Fitting a small helical binder to a Rhizobium recombinase

A phenylalanine stands out from a helix in the target, a Rhizobium protein containing a resolvase/invertase-type recombinase catalytic domain. Greasy side chains surround its ring, with charged ones farther out. The starting binder, 63 residues long, lays two helices joined by an acidic loop across this surface.

The target sequence is: MCRIFSYIRVSAEDQISEDTARKIDAAGYAVEPQNVIFEVTPSSTPIALRAGFITLLGKMKPGNILVVPGLDCLGRDIIDVTTALAKLQDIGARVYCIAIGKADLAEPQGNSEVRTINVIAEFERKLRSARTRAGLAKLKGTTLGRPPSLNSELSKEILEALRAGVSVTEIARRHNTSRQTIMRVRDRHVGIDELQTRVRKSLRSNMTKVSNDNPE

The starting binder sequence is: MSEEEEKKELIKMGKELIKVVKERMEEIEENGDDEDDDDFYQFLLSVLKRGLDFEYEYEKEYQ

In silico complex, binder last:
């Protein structure tokens, strides 16, 4: 029997909303209400400690489908996500993440999205090991970033308000959050704009360096 | 595995990361999606930044 489940991790009870269910439905997944699982836990909670997720795994059978709004529903970091996906694959489940696209993330043969996730996770594992053993203190950042989540709409609202001249204090009040959270959203966006310039230069450089492998 | 071999493997993994992430970002761009609104694209961009920073700093150390 093929059943469709949805698992939605939120950081606070007041984030349980019809908007997330609408996004899942708009993506084409008809999930019966009794198969929609909400869990209130911080995104920093390891997947092995998410009781709602563990209970869901116990209900799933081969051929069942799991839909999540974002990868942060599958773990606290990309390494943790690969652990969750491996367990789902062992069950024989199919897994879809709306924030990534329409690929089955538990597909035994793999795909472009699975390859990307695994390459990032393997590099993160190696970096952590190298920092512990070799003291590579010069490397920036301790992780390759938090898994993407579907709550990027809130970030867009915050950025739009900032562009309209609304104060950080007022935006924080409107969204019932801290000024520090609002400033993090602002600062992340500025950094991304700078990176896009570097990325475009790197992509153009690859086209002109067909004849050798040296980076420039 | 020796320390030198581990360093070579880390550099190789960093180059593979950059290649795979760039390829995936190009695929997203080709589908005509709005990159600024695509959460996965923005995540990949942040990963690419750290990969390029790693490649620059690590290869500079080993020149």
């Amino acid at each position: 029997m093929c059943r469709i489940f949805s698992y939605i991790r939120v950081s606070a009870e007041d984030q349980i909303s019809e908007d997330t269910a609408r996004k899942i439905d708009a993506a084409g997944y008809a999930v019966e209400p009794q198969n929609v699982i909400f869990e209130v836990t911080p995104s920093s909670t390891p997947i092995a400690l998410r009781a709602g997720f563990i209970t869901l795994l116990g209900k799933m059978k081969p051929g069942n489908i799991l839909v999540v709004p974002g990868l942060d529903c599958l773990g606290r970091d990309i390494i943790d996500v690969t652990t969750a996906l491996a367990k789902l694959q062992d069950i024989g489940a199919r897994v879809y993440c709306i924030a990534i696209g329409k690929a089955d993330l538990a597909e035994p043969q793999g795909n472009s999205e699975v390859r990307t996730i695994n390459v990032i996770a393997e590099f993160e594992r190696k970096l952590r090991s190298a920092r512990t053993r070799a003291g590579l203190a010069k490397l920036k950042g301790t992780t390759l970033g938090r898994p993407p989540s579907l709550n990027s709409e809130l970030s867009k609202e915050i950025l739009e308000a900032l562009r309209a001249g609304v104060s950080v204090t007022e935006i924080a009040r409107r969204h019932n959050t801290s000024r520090q959270t609002i400033m993090r959203v602002r600062d992340r966006h500025v950094g991304i704009d700078e990176l896009q310039t570097r990325v475009r230069k790197s992509l153009r450089s690859n086209m002109t360096k067909v004849s050798n492998d040296n980076p420039e | 595995m020796s320390e030198e071999e581990e360093k070579k493997e880390l550099i190789k993994m960093g180059k593979e990361l950059i290649k795979v992430v760039k390829e995936r970002m190009e695929e997203i761009e080709e589908n005509g999606d709005d990159e600024d609104d695509d959460d996965f694209y923005q995540f990949l961009l942040s990963v690419l930044k750290r990969g390029l920073d790693f490649e620059y700093e690590y290869e500079k150390e080993y020149q």

All structures and outcomes here are computed, and none has been confirmed by experiment. Each trial makes one or more swaps in the working design, the best binder so far, and is judged against it. The phenylalanine is the target's F123.

Trial 1 pairs D36E, in the binder's loop, with R50F, in its second helix. D36 has no steady partner, while R50 lies against target L144 and hydrogen-bonds to the backbone of T143. The bottom line is improved predicted binding. F50 settles against target F123, L127, G141 and L144, a nonpolar patch that plausibly suits a ring better than a charge. E36 forms a salt bridge with target R163, though it also nears the acidic D193, and binder E35 pairs with target R200. Neither swap can claim the gain alone, and both enter the working design.

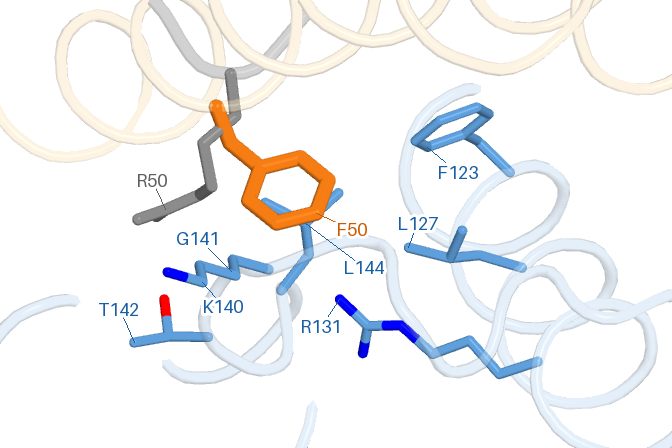
R50F near target F123, L127 and L144, with the old side chain gray, the new one orange and target residues blue. Each close-up shows one of several predicted models, with close polar atoms joined by dashes; the description keeps to bonds found in a majority of the models.

Trial 2 makes L10Y in the first helix, where the leucine rests on target F123, K126 and L127. If we introduce this swap, the prediction is much looser binding. The tyrosine touches K126 and A130 but leaves F123 and L127, suggesting that its long, rigid side chain cannot fit where leucine does. L10 stays.

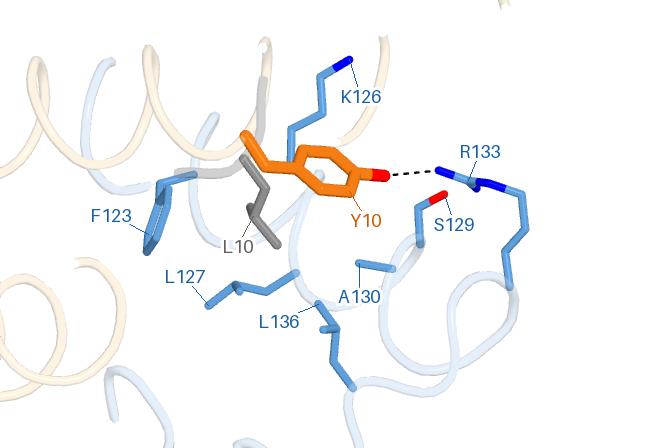
L10Y beside target F123, K126, L127 and A130.

Trial 3 combines L17I and Y41H. In the first helix, L17 nestles among target V119, I120 and F123; in the second, Y41 only grazes target Q196 and R200. The pair gives a far worse binder in prediction, with no reliable placement on the target. Isoleucine branches nearer the backbone than leucine and may fit this spot poorly, but the histidine could also be responsible. Both are discarded.

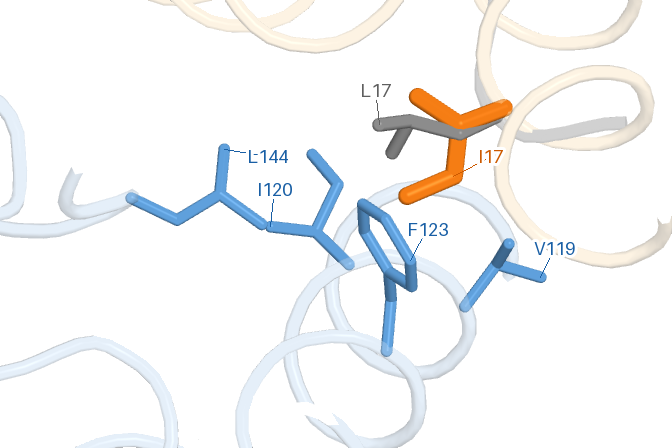
L17I with target V119, I120 and F123.

Trial 4 reverses a charge in the first helix with E9R. The glutamate lies along target K126 and forms a salt bridge with it. The predicted result is poorer binding. R9 puts a positive charge beside the lysine, so repulsion probably replaces attraction, and the working design keeps E9.

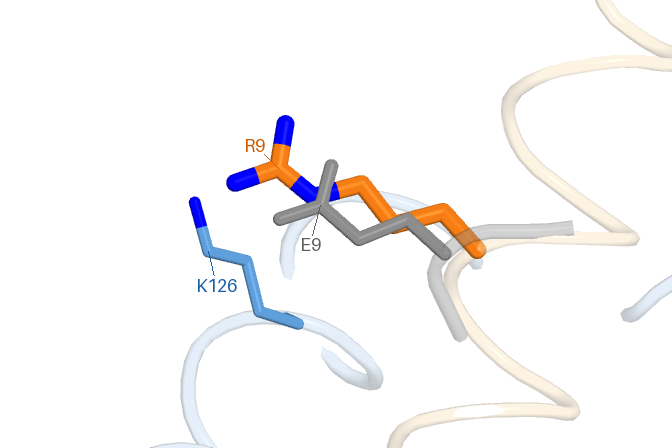
E9R next to target K126.

Trial 5 joins L10S to E29K, both in the first helix. L10 covers target F123, K126 and L127, whereas E29 just brushes R200 and L203. With these swaps, we expect much looser binding. S10 scarcely reaches K126, and K29 finds no lasting partner. Lost nonpolar packing at position 10 is a likely cause, although the effect of E29K cannot be separated from it. Neither is kept.

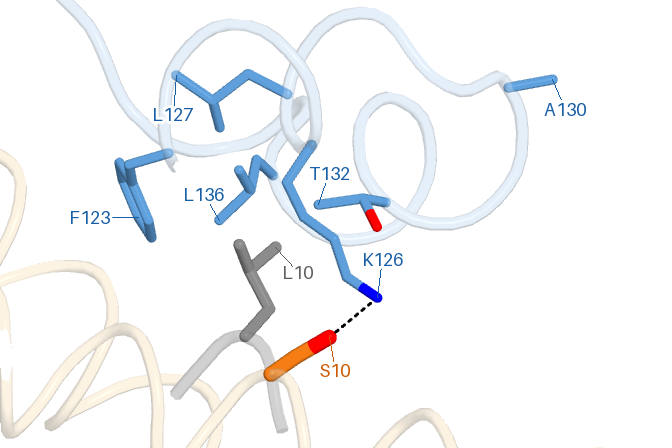
L10S facing target F123, K126 and L127.

Trial 6 lengthens a loop residue with D37E. The aspartate makes only glancing contact with target K156. Here there is essentially no change in predicted binding. The glutamate lies against K156 but also approaches the target's negative E160, and the two effects may cancel. D37 remains.

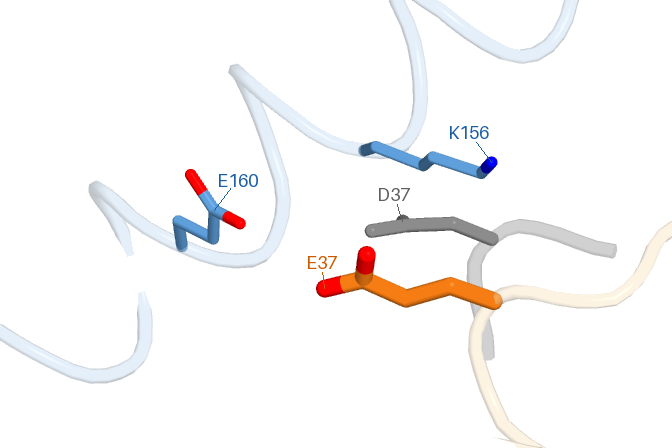
D37E with target K156 and E160.

Trial 7 revisits E9R, now with F54E in the second helix. E9 pairs with target K126, and F54 sits against target F123, L127 and L139. The bottom line is far poorer predicted binding, and no trustworthy pose emerges. Since E9R alone does less harm, F54E probably adds to the damage by pushing a charge into a greasy patch. Both are dropped.

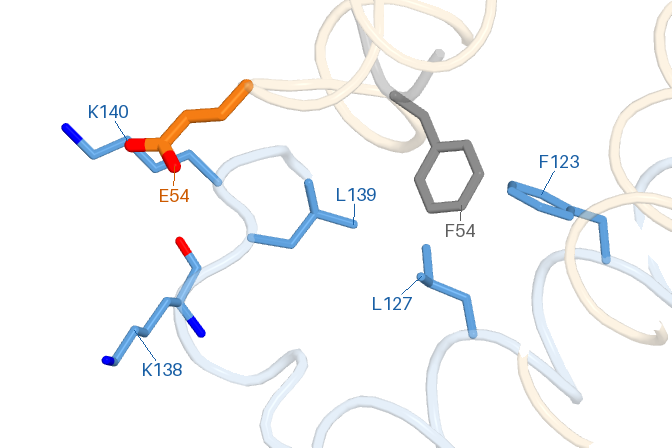
F54E, overlaid on the earlier design's pose, near target F123, L127 and L139.

Trial 8 makes D38V at the end of the loop, where the aspartate lightly touches target A99. If we introduce valine, modelled binding is much looser and the binder's position becomes uncertain. So faint a contact does not explain the loss. Aspartate often helps to start a helix, and it may do that here. D38 stays.

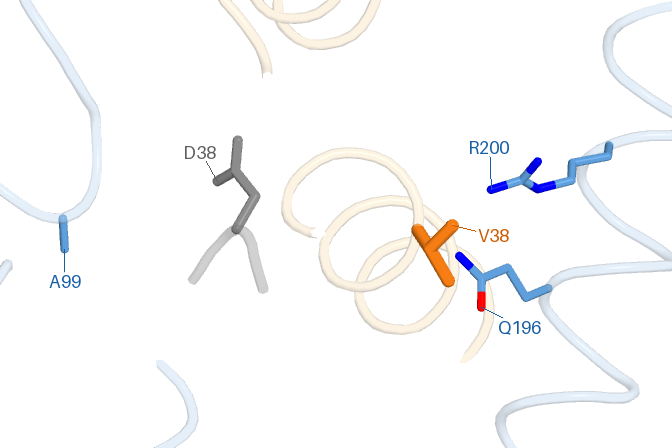
D38V, overlaid on the earlier design's pose, with target A99, Q196 and R200.

Trial 9 enlarges side chains in both helices with G14S and F43W. G14 hardly meets target F123, while F43 lies among target I78, I120, G145, R146 and P148. The pair leaves predicted binding about the same. S14 now presses on F123, and W43 retains I78, I120 and P148 while losing G145 and R146. The site seems to accept a larger ring, though one swap could be offsetting the other. Neither is adopted.

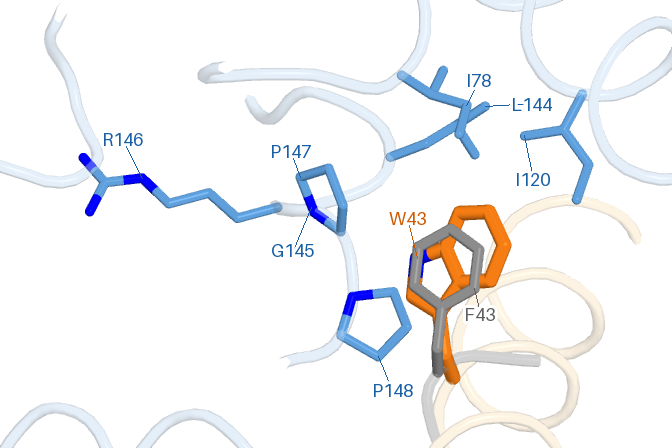
F43W among target I78, I120, R146 and P148.

Trial 10 makes L45K in the second helix. The leucine leans on target I192, L195, Q196 and V199, near the far end of the target chain. On balance, predicted binding is unaffected. The lysine holds no steady contact, and binder L48 also parts from target V199, so this patch apparently contributes little despite its nonpolar look. The working design retains L45.

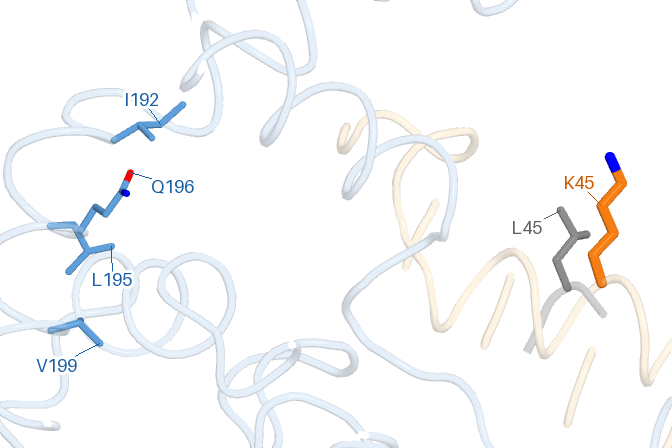
L45K alongside target I192, L195, Q196 and V199.

Trial 11 combines E36K and F43I. In the loop, E36 pairs with target R163 and sits near D193; F43 occupies the site formed by target I78, I120 and the loop around P148. With both swaps in place, the prediction is looser binding. K36 has no stable partner, and I43 barely reaches P148. The lost salt bridge, the underfilled site or both could be responsible, and the pair is set aside.

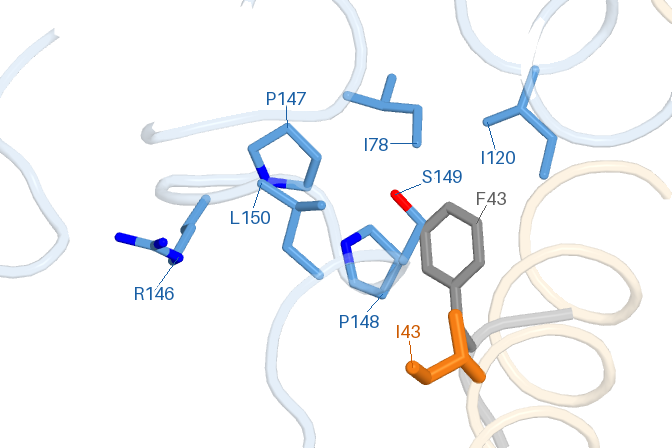
F43I near target I78, I120 and P148.

Trial 12 removes a hydroxyl group with Y41F, at a second-helix position that skims target Q196 and R200. This brings no real change in computed binding. The phenylalanine rests on Q196, while the salt bridges from binder E35 and E36 disappear. The hydroxyl seems dispensable, but with nothing gained, Y41 stays.

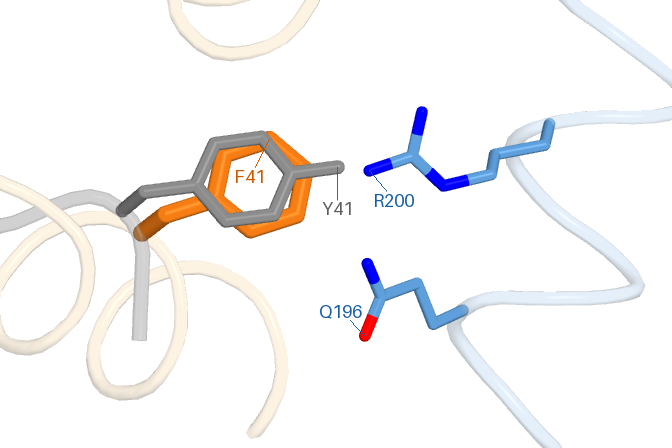
Y41F beside target Q196 and R200.

Trial 13 makes R24Q in the first helix. The arginine lies across target S112, E113 and T116 and forms a salt bridge with E113. The bottom line is improved predicted binding. Glutamine keeps those neighbors and hydrogen-bonds to S112, T116 and the backbone of E113. Nearby, binder D39 and F40 close in on target A99, F40 through a hydrogen bond between backbones. A shorter amide that both donates and accepts hydrogen bonds seems to suit this polar corner better than a long cation. Q24 joins the working design.

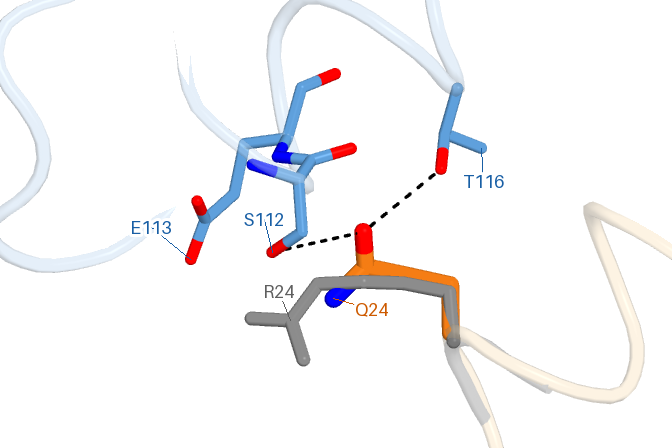
R24Q with target S112, E113 and T116.

Trial 14 trims the second helix with F54A. In the current working design, this ring contacts target F123 and L139. If we introduce alanine, we expect looser binding. A54 still touches L139 but loses F123, and the binder shifts on the target. Together with the F54E trial, this suggests that the position needs nonpolar bulk. F54 is retained.

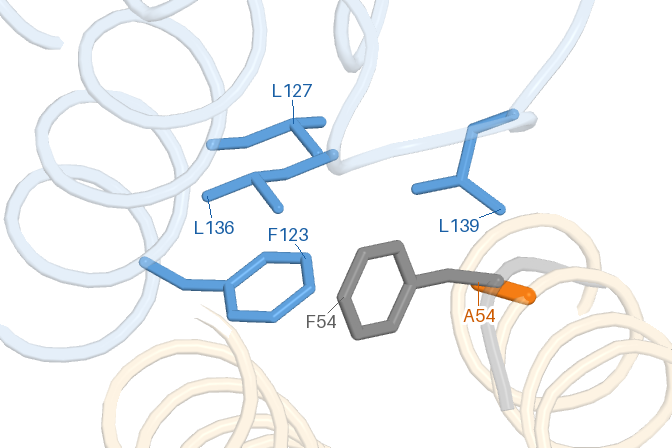
F54A near target F123, L127 and L139.

Trial 15 makes D37L, at a loop position that now has no consistent target contact. The swap gives a far worse binder in prediction, without a dependable pose. Contacts offer no explanation. Because glutamate was tolerated here earlier, the loop may need a charged or polar residue facing the solvent. D37 stays.

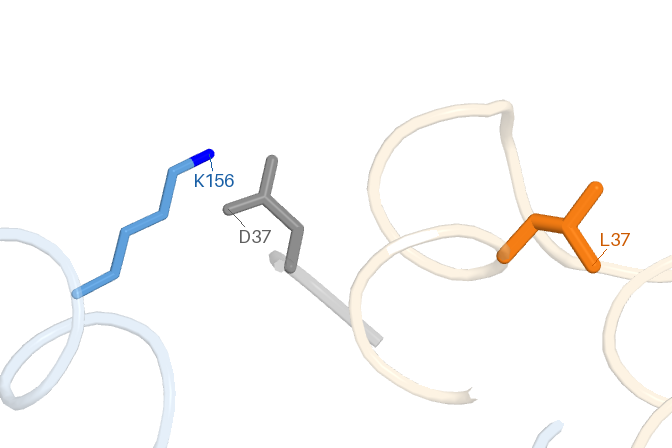
D37L, overlaid on the earlier design's pose, with target K156.

Trial 16 makes K22H in the first helix, where the lysine now has no regular partner on the target. The upshot is that predicted binding is about unchanged. H22 meets target V199, and the pose moves, bringing binder I18 to target S202 and binder D39 to target N151 while L45 leaves Q196. These exchanges at the margin appear to yield little, and K22 remains.

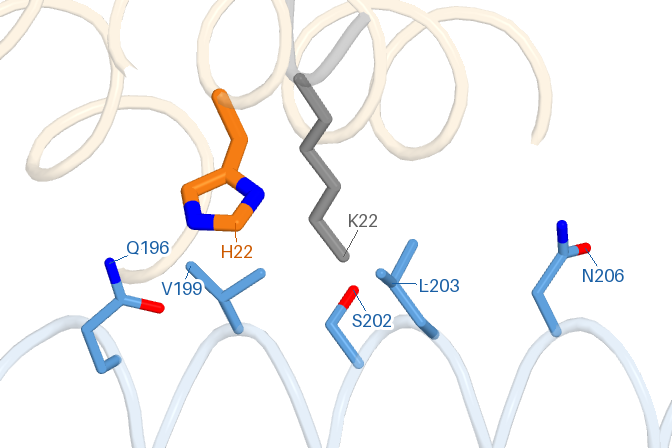
K22H near target V199, S202 and L203.

Trial 17 combines D34P and D37L, replacing loop aspartates that both lack steady target contacts. With these swaps, modelled binding is much looser, and the binder cannot be placed with confidence. D37L does similar harm alone, so we learn only that proline fails to rescue it. Neither is kept.

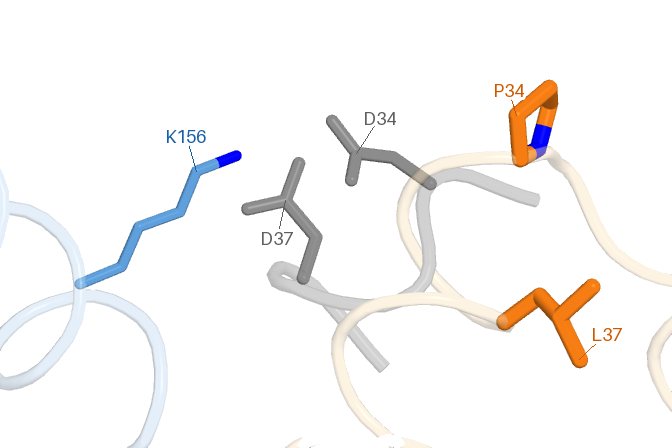
D37L and D34P, overlaid on the earlier design's pose, with target K156.

The best design overall is the one from trial 13, carrying D36E, R50F and R24Q. It is predicted to bind far better than the starting binder, and its interface is modelled with confidence.

Its sequence is: MSEEEEKKELIKMGKELIKVVKEQMEEIEENGDDEEDDDFYQFLLSVLKFGLDFEYEYEKEYQ

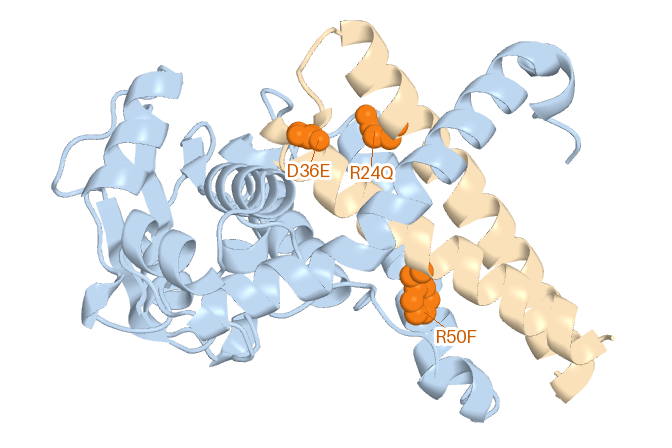
The whole final complex, with the target pale blue, the binder pale orange and side chains that differ from the start as orange spheres.

The predictions favor a binder that surrounds target F123 and its nonpolar neighbors with well-fitted hydrophobic side chains. Binder L10, M13 and L17 do this from the first helix, and F50 and F54 from the second, while an aromatic residue at 43 reaches target I78, I120 and P148. Shape appears to matter along with greasiness: tyrosine at 10 and alanine at 54 each fare worse alone. The evidence for L17, F43 and F50 is less direct, because they were changed only alongside other residues.

Around this core, the predictions favor an acidic residue at binder position 9 for target K126, and glutamine at 24 for target S112, E113 and T116. Binder positions 22, 41 and 45, facing the target's far end, tolerate the single swaps tried but gain nothing from them. The things to avoid are a positive charge beside target K126, small or charged residues in the hydrophobic core, and greasy replacements for binder D37 and D38, which appear to matter even though they hardly touch the target.